Nanobody design against Tip elongation aberrant protein 1

Target, from Thelohanellus kitauei: MSETNEYPGLENRLHHSMTSIREFLIIYGGYDNNTGEERNELWSYNTISDVWKRYPTPIGIKDTCLSSSICSVGNIVYLFGGDCFEEDDYRQGNSLVSFNLTNGSWEILYSNTDDYDDNTPPPMCGNLLFYHKQSLYVLGGFHGSVNIDKMYKFCLNTATWSIVAQNGVKPTFDSQIFGTVFKNK

Starting nanobody (VHH): QVQLVESGGGLVQAGGSLRLSCAASGFIFSIFVMNWFRRAPGKEREFVAAIDLESGTTFYTDSVQGRFTISRDHAKNTVSLQMNSLRPEDTAVYYCAALSEEEEEAFLYWGQGTRVTVSA

The predicted pose of the binder on its target:
């Protein structure tokens, strides 16, 4: 196939996600401002050879491709969450998938679900995703219009989510804090 | 345990700059990410910026990208947030947070916060 004749059109792409693996720039998703199309695809750009390569996301792997969080470890790209629009319906996801740059394969690590518990991140976009010692961490983001101030950990070895414990003094009632701390001085 | 102390907040006019600092002490070898969050009046805390202490990679929320810079001073176990082109919407209490891994468990430690007020 003539993949060398295709360009992702990044100058007109919005809400895509980017990371790097050595000489490769990795671009996922986004919305083409010229056509109005959501691009459920990953691109790699080899900065040495100037070659672009397109990797479409297989049907059923990940359907939210706007403002997904992204990180890379070795040859693996991880993608979490994000938005989509379907016939004027806004949706967010909480899926976690990986892409292997070595062989072009995709894997579902955690499927989208509306049936999440307190230890599992809700559907969201705009969060930070990062890797540390066989785990992925989800920080920040928005569920609907509400900011998330919790942090979630996904253990790659067990394929399980947990909430990151917070250490520090928290008041039992926010109203006491507001009435005391913000008096004028 | 880990203690975090923020400093550098204050009153500044729109378009101005401030530099926040966060000093970490205690059991600091386990810290692998330093973060800034902020809480605007009547809002919940939101993520602002982070730095991965191993790789040096930095991350920013969209509303501060290009205006704020997070950096680390290796010699002093401090993290700074340089805030340029400040807007009234940046008015908030800014909190430093440290992500630590202690015996294969992750913990998030919070500072007490420093107030930033940006006047129109």
């Amino acid at each position: 196939m003539s993949e060398t004749n295709e360009y992702p059109g990044l100058e007109n792409r919005l809400h895509h996600s980017m990371t790097s693996i050595r000489e490769f720039l990795i671009i996922y998703g986004g919305y083409d401002n010229n056509t109005g199309e959501e691009r459920n695809e990953l691109w790699s750009y080899n900065t040495i050879s100037d070659v672009w390569k397109r990797y479409p996301t297989p049907i059923g792997i990940k359907d939210t491709c706007l403002s997904s969080s992204i990180c890379s470890v070795g040859n693996i790209v991880y993608l979490f969450g994000g938005d989509c629009f379907e016939e004027d319906d806004y949706r967010q996801g909480n899926s976690l998938v990986s892409f292997n740059l070595t062989n072009g394969s995709w894997e579902i690590l955690y499927s989208n679900t509306d049936d999440y518990d307190d230890n599992t991140p809700p559907p969201m976009c705009g969060n930070l995703l990062f890797y540390h010692k066989q785990s992925l961490y989800v920080l920040g983001g928005f569920h609907g219009s509400v900011n998330i101030d919790k942090m979630y950990k996904f253990c790659l070895n067990t394929a399980t989510w947990s909430i990151v414990a917070q250490n520090g003094v928290k008041p039992t009632f926010d109203s006491q804090i507001f009435g005391t701390v913000f008096k004028n001085k | 345990q880990v203690q975090l102390v923020e400093s550098g907040g204050g009153l500044v006019q729109a378009g101005g700059s401030l530099r926040l600092s966060c000093a970490a002490s205690g059991f600091i070898f386990s810290i692998f990410v330093m973060n800034w969050f902020r809480r605007a009046p009547g809002k919940e805390r939101e993520f602002v910026a982070a730095i991965d202490l191993e790789s040096g990679t930095t991350f920013y929320t969209d509303s501060v990208q290009g205006r704020f810079t997070i950096s680390r001073d290796h010699a002093k176990n401090t993290v700074s947030l340089q805030m340029n082109s400040l807007r009234p919407e940046d008015t908030a209490v800014y909190y430093c947070a440290a992500l630590s891994e202690e015996e294969e468990e992750a913990f998030l430690y919070w500072g007490q916060g420093t107030r930033v007020t940006v006047s129109a």

The site is a set of target strands and adjoining loops. Its hydrophobic residues L128, F130, Y137, L139 and M151 meet the nanobody's three CDRs and framework, while CDR3 also runs along target V164 to N167, pairing backbone to backbone. Numbering is sequential along each chain rather than by an antibody scheme, and here every residue numbered above 120 belongs to the target.

All structures and binding changes are computed predictions, not lab measurements. Each variant is made from and compared with the current lead, initially the starting nanobody.

1. F32H with F107W is predicted to be unfavorable for binding. In the current lead, F32 in CDR1 rests against target H132 and Y137, and F107 in CDR3 against A165 and N167. The variant cannot be placed reliably on the target, and the effects of the more polar ring at 32 and the larger ring at 107 cannot be separated. Neither is kept.

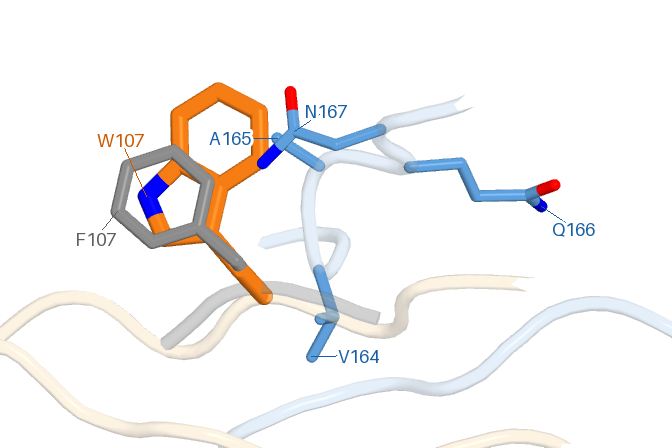
F107W overlaid on the earlier pose, with the old side chain in gray, the new one in orange and target V164 to N167 in blue. In every panel, a dashed line is a polar contact in that particular model; a bond that most other predictions lack is treated as absent in the text.

2. When F107Y is introduced into the current lead, predicted binding is essentially unchanged. The tyrosine stays against target A165 but gives up N167, suggesting that the position tolerates an added hydroxyl. The current lead keeps F107.

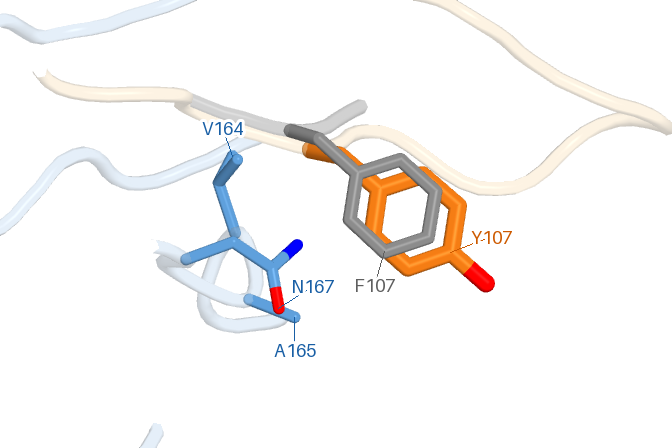
F107Y beside target V164, A165 and N167.

3. The short version for L108Q: much worse binding is expected. L108 in CDR3 lies against target M151 and Q166, and its backbone hydrogen-bonds to those of A165 and N167. Glutamine gives no dependable pose and is dropped. A polar amide probably suits the surface of M151 poorly, which could unsettle the backbone pairing too.

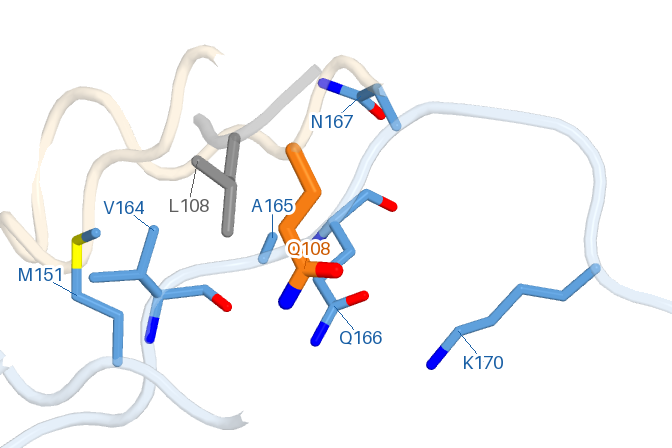
L108Q overlaid on the earlier pose, near target M151, V164 to N167 and K170.

4. The variant with E54T and L108Q is modelled as a much weaker binder than the current lead. E54 in CDR2 only grazes target H132 beforehand, and the variant's placement is uncertain. L108Q alone already gives a large loss, so little can be learned about E54T. Both are discarded.

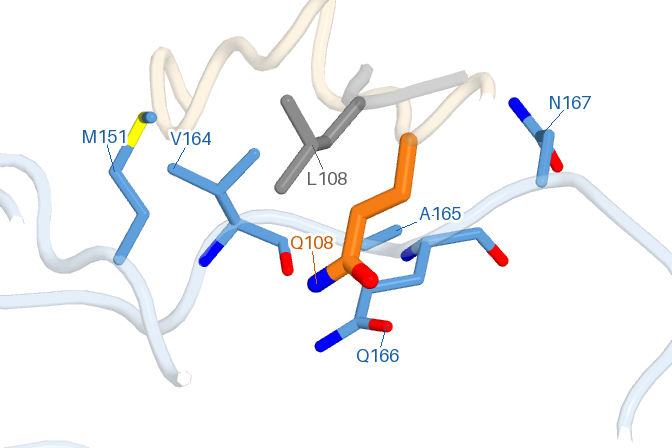
L108Q overlaid on the earlier pose, near target M151 and V164 to N167.

5. A106Y with Y109F is computed to be unfavorable for binding. In CDR3, A106 sits against target Y137 and V164, and Y109 against N167. No reliable pose emerges for the pair, which is not kept. Tyrosine may be too bulky for the alanine's space, but the lost hydroxyl at 109 could also matter.

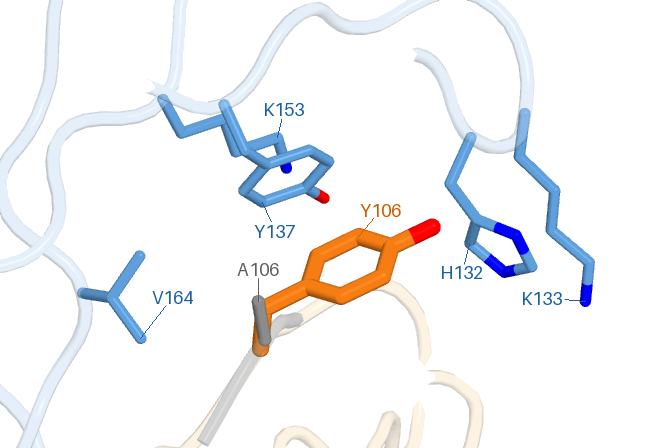
A106Y among target H132, K133, Y137, K153 and V164.

6. When F59L is introduced, predicted binding to the target is weakened. F59 in CDR2 contacts target L128, whereas the leucine variant has no trustworthy placement. Leucine is still hydrophobic, so the ring's size or flat shape may be what counts. F59 stays.

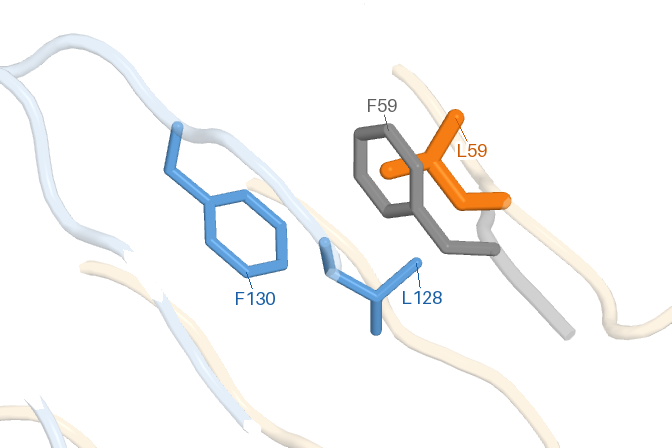
F59L beside target L128 and F130.

7. The short version for Y109Q: better binding is predicted. Y109 leans on target N167, which the glutamine only brushes. The nanobody shifts, and its F107 gains contact with target Q166. Removing the bulky ring may let CDR3 settle more comfortably. This variant becomes the current lead.

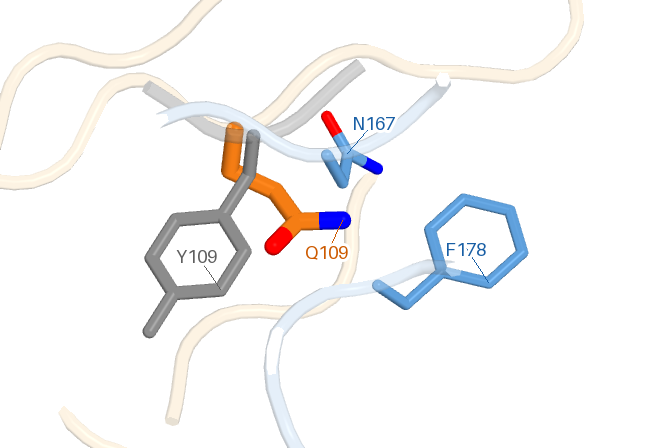
Y109Q with target N167 and F178.

8. The F107Y variant, now alongside Q109, is predicted to be about as good a binder as the current lead. The pose moves, and the ring keeps target A165 and Q166 while losing N167. As in variant 2, that contact appears dispensable. The replacement is not adopted here.

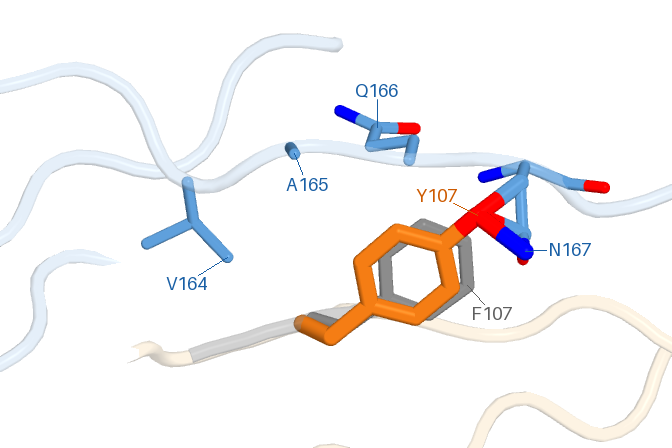
F107Y near target V164 to N167, with the old binder overlaid on the new pose.

9. L108S is predicted to be strongly unfavorable for binding. Serine is small and polar, and probably cannot cover target M151 and Q166 as leucine does. It retains the backbone groups that pair with A165 and N167, yet no firm pose is found, suggesting that the pairing needs side-chain support. The current lead stands.

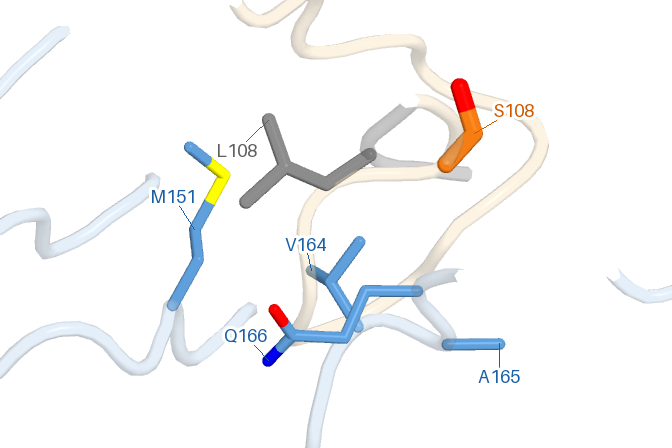
L108S overlaid on the earlier pose, near target M151 and V164 to Q166.

10. When L108N is introduced, computed binding is greatly weakened. Asparagine is close to leucine in size, but it too leaves the placement unresolved and is dropped. Together with glutamine and serine, it points to a need for a nonpolar side chain against target M151.

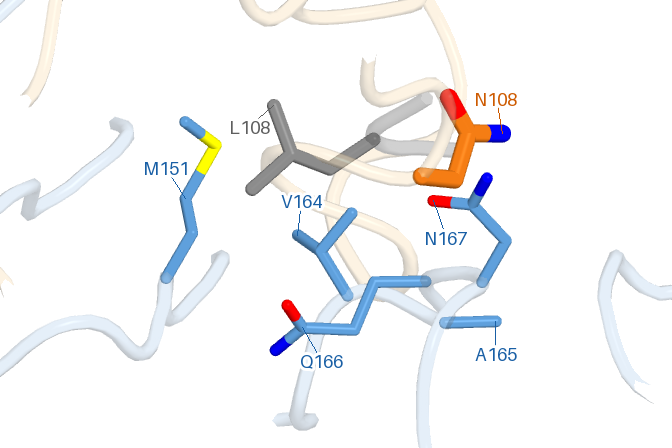
L108N overlaid on the earlier pose, near target M151 and V164 to N167.

11. The short version for L99D: far worse binding is expected. L99 in CDR3 nestles against target Y137 and M151, and the aspartate variant cannot be positioned with confidence. Burying a charge on this hydrophobic surface would mean stripping away its water, a likely reason for the loss. L99 stays.

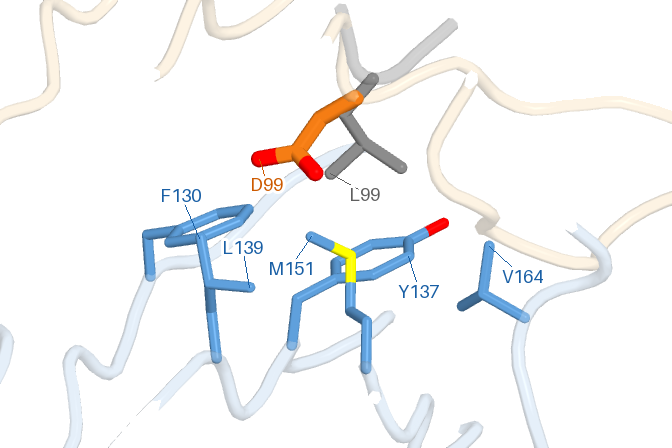
L99D overlaid on the earlier pose, among target F130, Y137, L139, M151 and V164.

12. The variant with F107Y and L108V is modelled as a stronger binder than the current lead. In a shifted pose, V108 keeps leucine's contacts, adds target V164 and gains a backbone hydrogen bond with G168. Y107 holds A165 and trades Q166 and N167 for G168. Elsewhere, binder F37 reaches M151, E44 reaches V146, L99 moves from M151 to V164, and E101 loses its packing against H132. F107Y alone is neutral, so the gain probably comes from valine, by itself or together with the tyrosine. Both are carried forward.

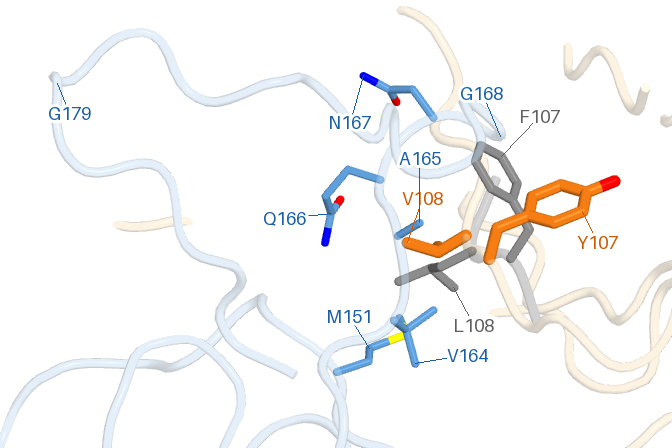
L108V and F107Y with target M151, V164 to G168 and G179.

13. Y107I is computed to be strongly unfavorable for binding. Isoleucine touches target N167 instead of A165 and G168, and the nanobody shifts. Its framework gains packing on P171 through Y95 and a backbone bond to N167 through W110, but loses packing on D149 and V146. A phenylalanine or tyrosine ring over A165 may seat CDR3 in a way the branched side chain cannot. Y107 stays.

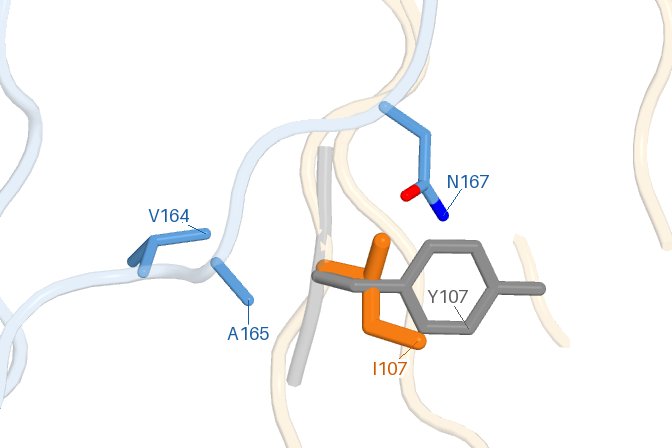
Y107I near target V164, A165 and N167, with the old binder overlaid on the new pose.

14. When V108I is introduced, predicted binding is weakened. Isoleucine meets the same target residues, M151, V164 and Q166, but the backbone bond to G168 disappears, as does binder E44's contact with V146. One extra carbon may be enough to spoil a close fit. V108 stays.

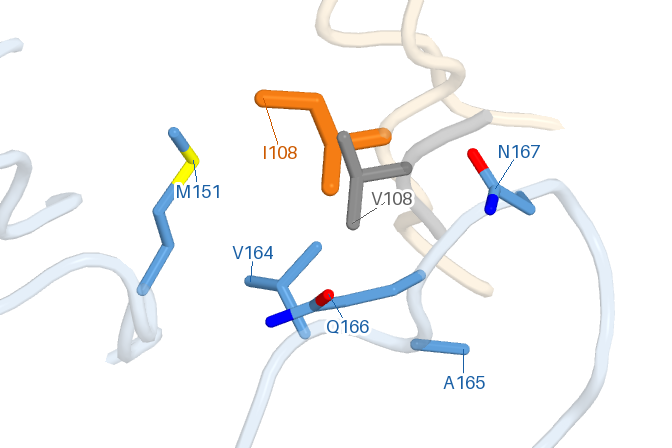
V108I beside target M151 and V164 to N167.

15. The short version for F32H: much worse binding is predicted. F32 now lies against target F130, H132 and Y137, and histidine yields no reliable pose. This aromatic cluster seems to prefer a nonpolar ring, which may also bear on variant 1. F32 stays.

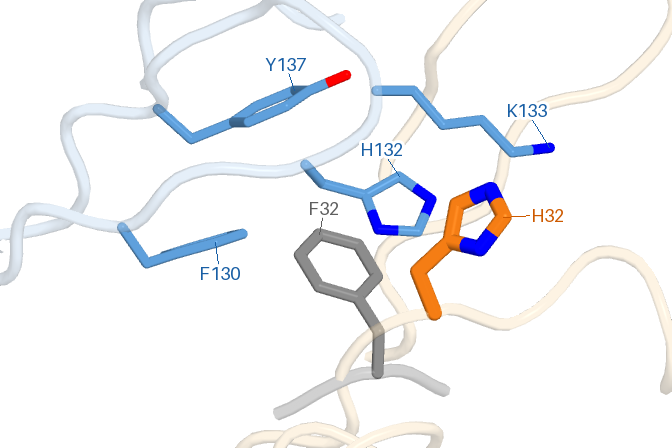
F32H among target F130, H132, K133 and Y137.

16. The N35F variant is computed to be a stronger binder than the current lead. N35 in CDR1 scarcely reaches target L139 and M151, whereas phenylalanine sits against L139, plausibly filling a hydrophobic gap. The pose adjusts, bringing binder D52 and F59 onto F130, and E101 back against H132. Binder F32 loses F130, F37 loses D149 and E44 loses V146. This variant becomes the current lead.

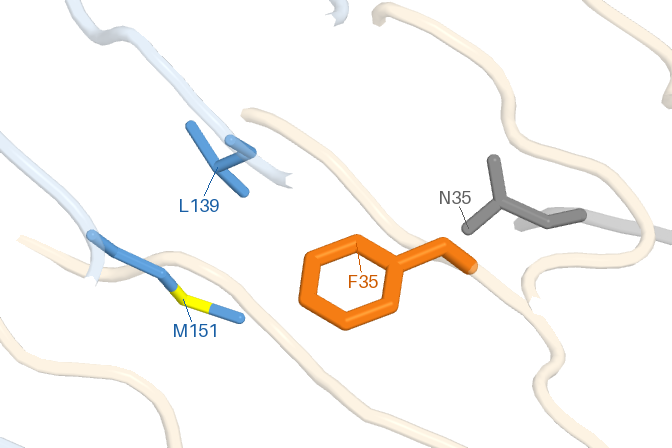
N35F beside target L139 and M151.

17. V108L with Q109N is predicted to be unfavorable for binding. Leucine matches the contacts valine has in the current lead, and N109 hydrogen-bonds to target N167 where Q109 rests against it. Binder F35, F37 and L99 gain hydrophobic contacts, but D52 and F59 leave F130, and E101 loses its packing against H132. The result fits a preference for valine at 108, though neither replacement is isolated and the local contacts do not explain it. Neither is kept.

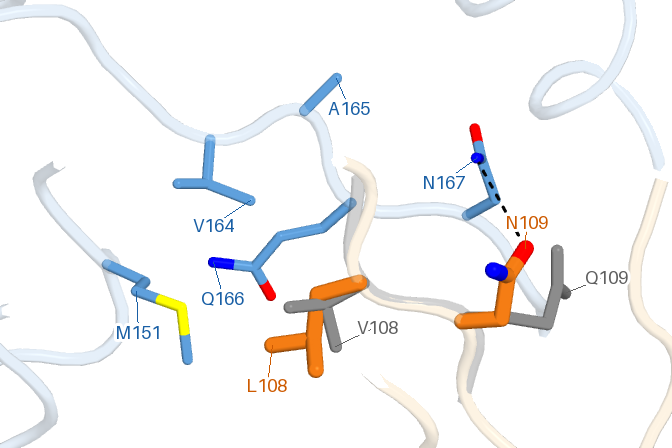
V108L and Q109N near target M151 and V164 to N167, with the old binder overlaid on the new pose.

18. When F35Q and D52G are introduced, predicted binding is greatly weakened. Q35 touches target M151 instead of L139, and G52 in CDR2 has no stable contact to replace that of D52 with F130. Binder F47 also loses L128 and F59 loses F130, while F32, F37 and E46 gain contacts. Poorer coverage of the hydrophobic strands is a plausible cause, but either replacement could be responsible. Both are discarded.

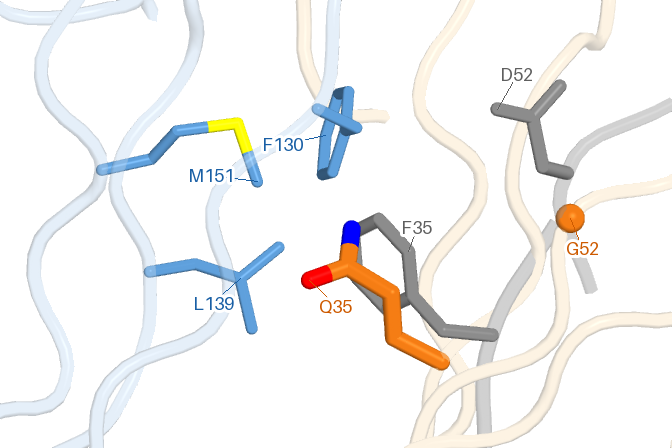
F35Q and D52G with target F130, L139 and M151.

The best design is variant 16, which carries N35F, F107Y, L108V and Y109Q. It is predicted to bind far better than the starting nanobody, and its interface is modelled with confidence.

Final sequence: QVQLVESGGGLVQAGGSLRLSCAASGFIFSIFVMFWFRRAPGKEREFVAAIDLESGTTFYTDSVQGRFTISRDHAKNTVSLQMNSLRPEDTAVYYCAALSEEEEEAYVQWGQGTRVTVSA

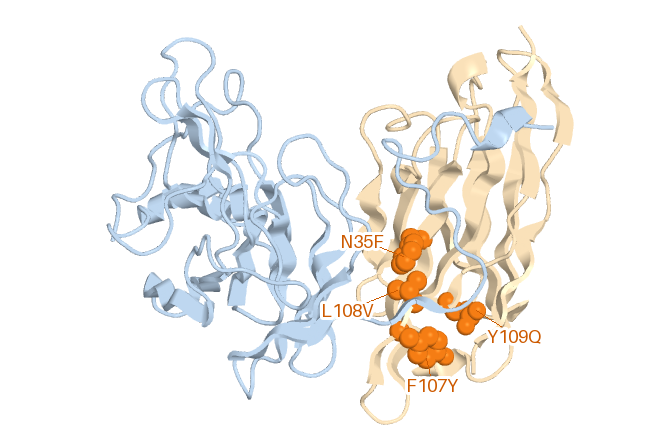
The final complex, with the target in pale blue, the nanobody in pale orange and the side chains of N35F, F107Y, L108V and Y109Q as orange spheres.

Against this target, the predictions favor a binder whose CDR3 pairs with the backbone of target A165 and N167. Binder position 108 needs a compact nonpolar side chain against M151, with valine in the best designs. Position 107 suits phenylalanine or tyrosine over A165, and at 109 glutamine does better than tyrosine.

They also favor hydrophobic cover for the target's strands: binder F32 on H132 and Y137, F35 on L139, F59 on L128 and F130, and L99 on Y137. Polar contacts surround this core in the final model, including salt bridges from binder R45 to target D149 and from E101 to K153, though their contribution is untested.

The replacements to avoid are polar residues at 108, aspartate at 99, histidine at 32 and isoleucine at 107, all with large predicted losses. Even the conservative F59L and V108I weaken predicted binding, so side-chain shape appears to matter along with hydrophobicity.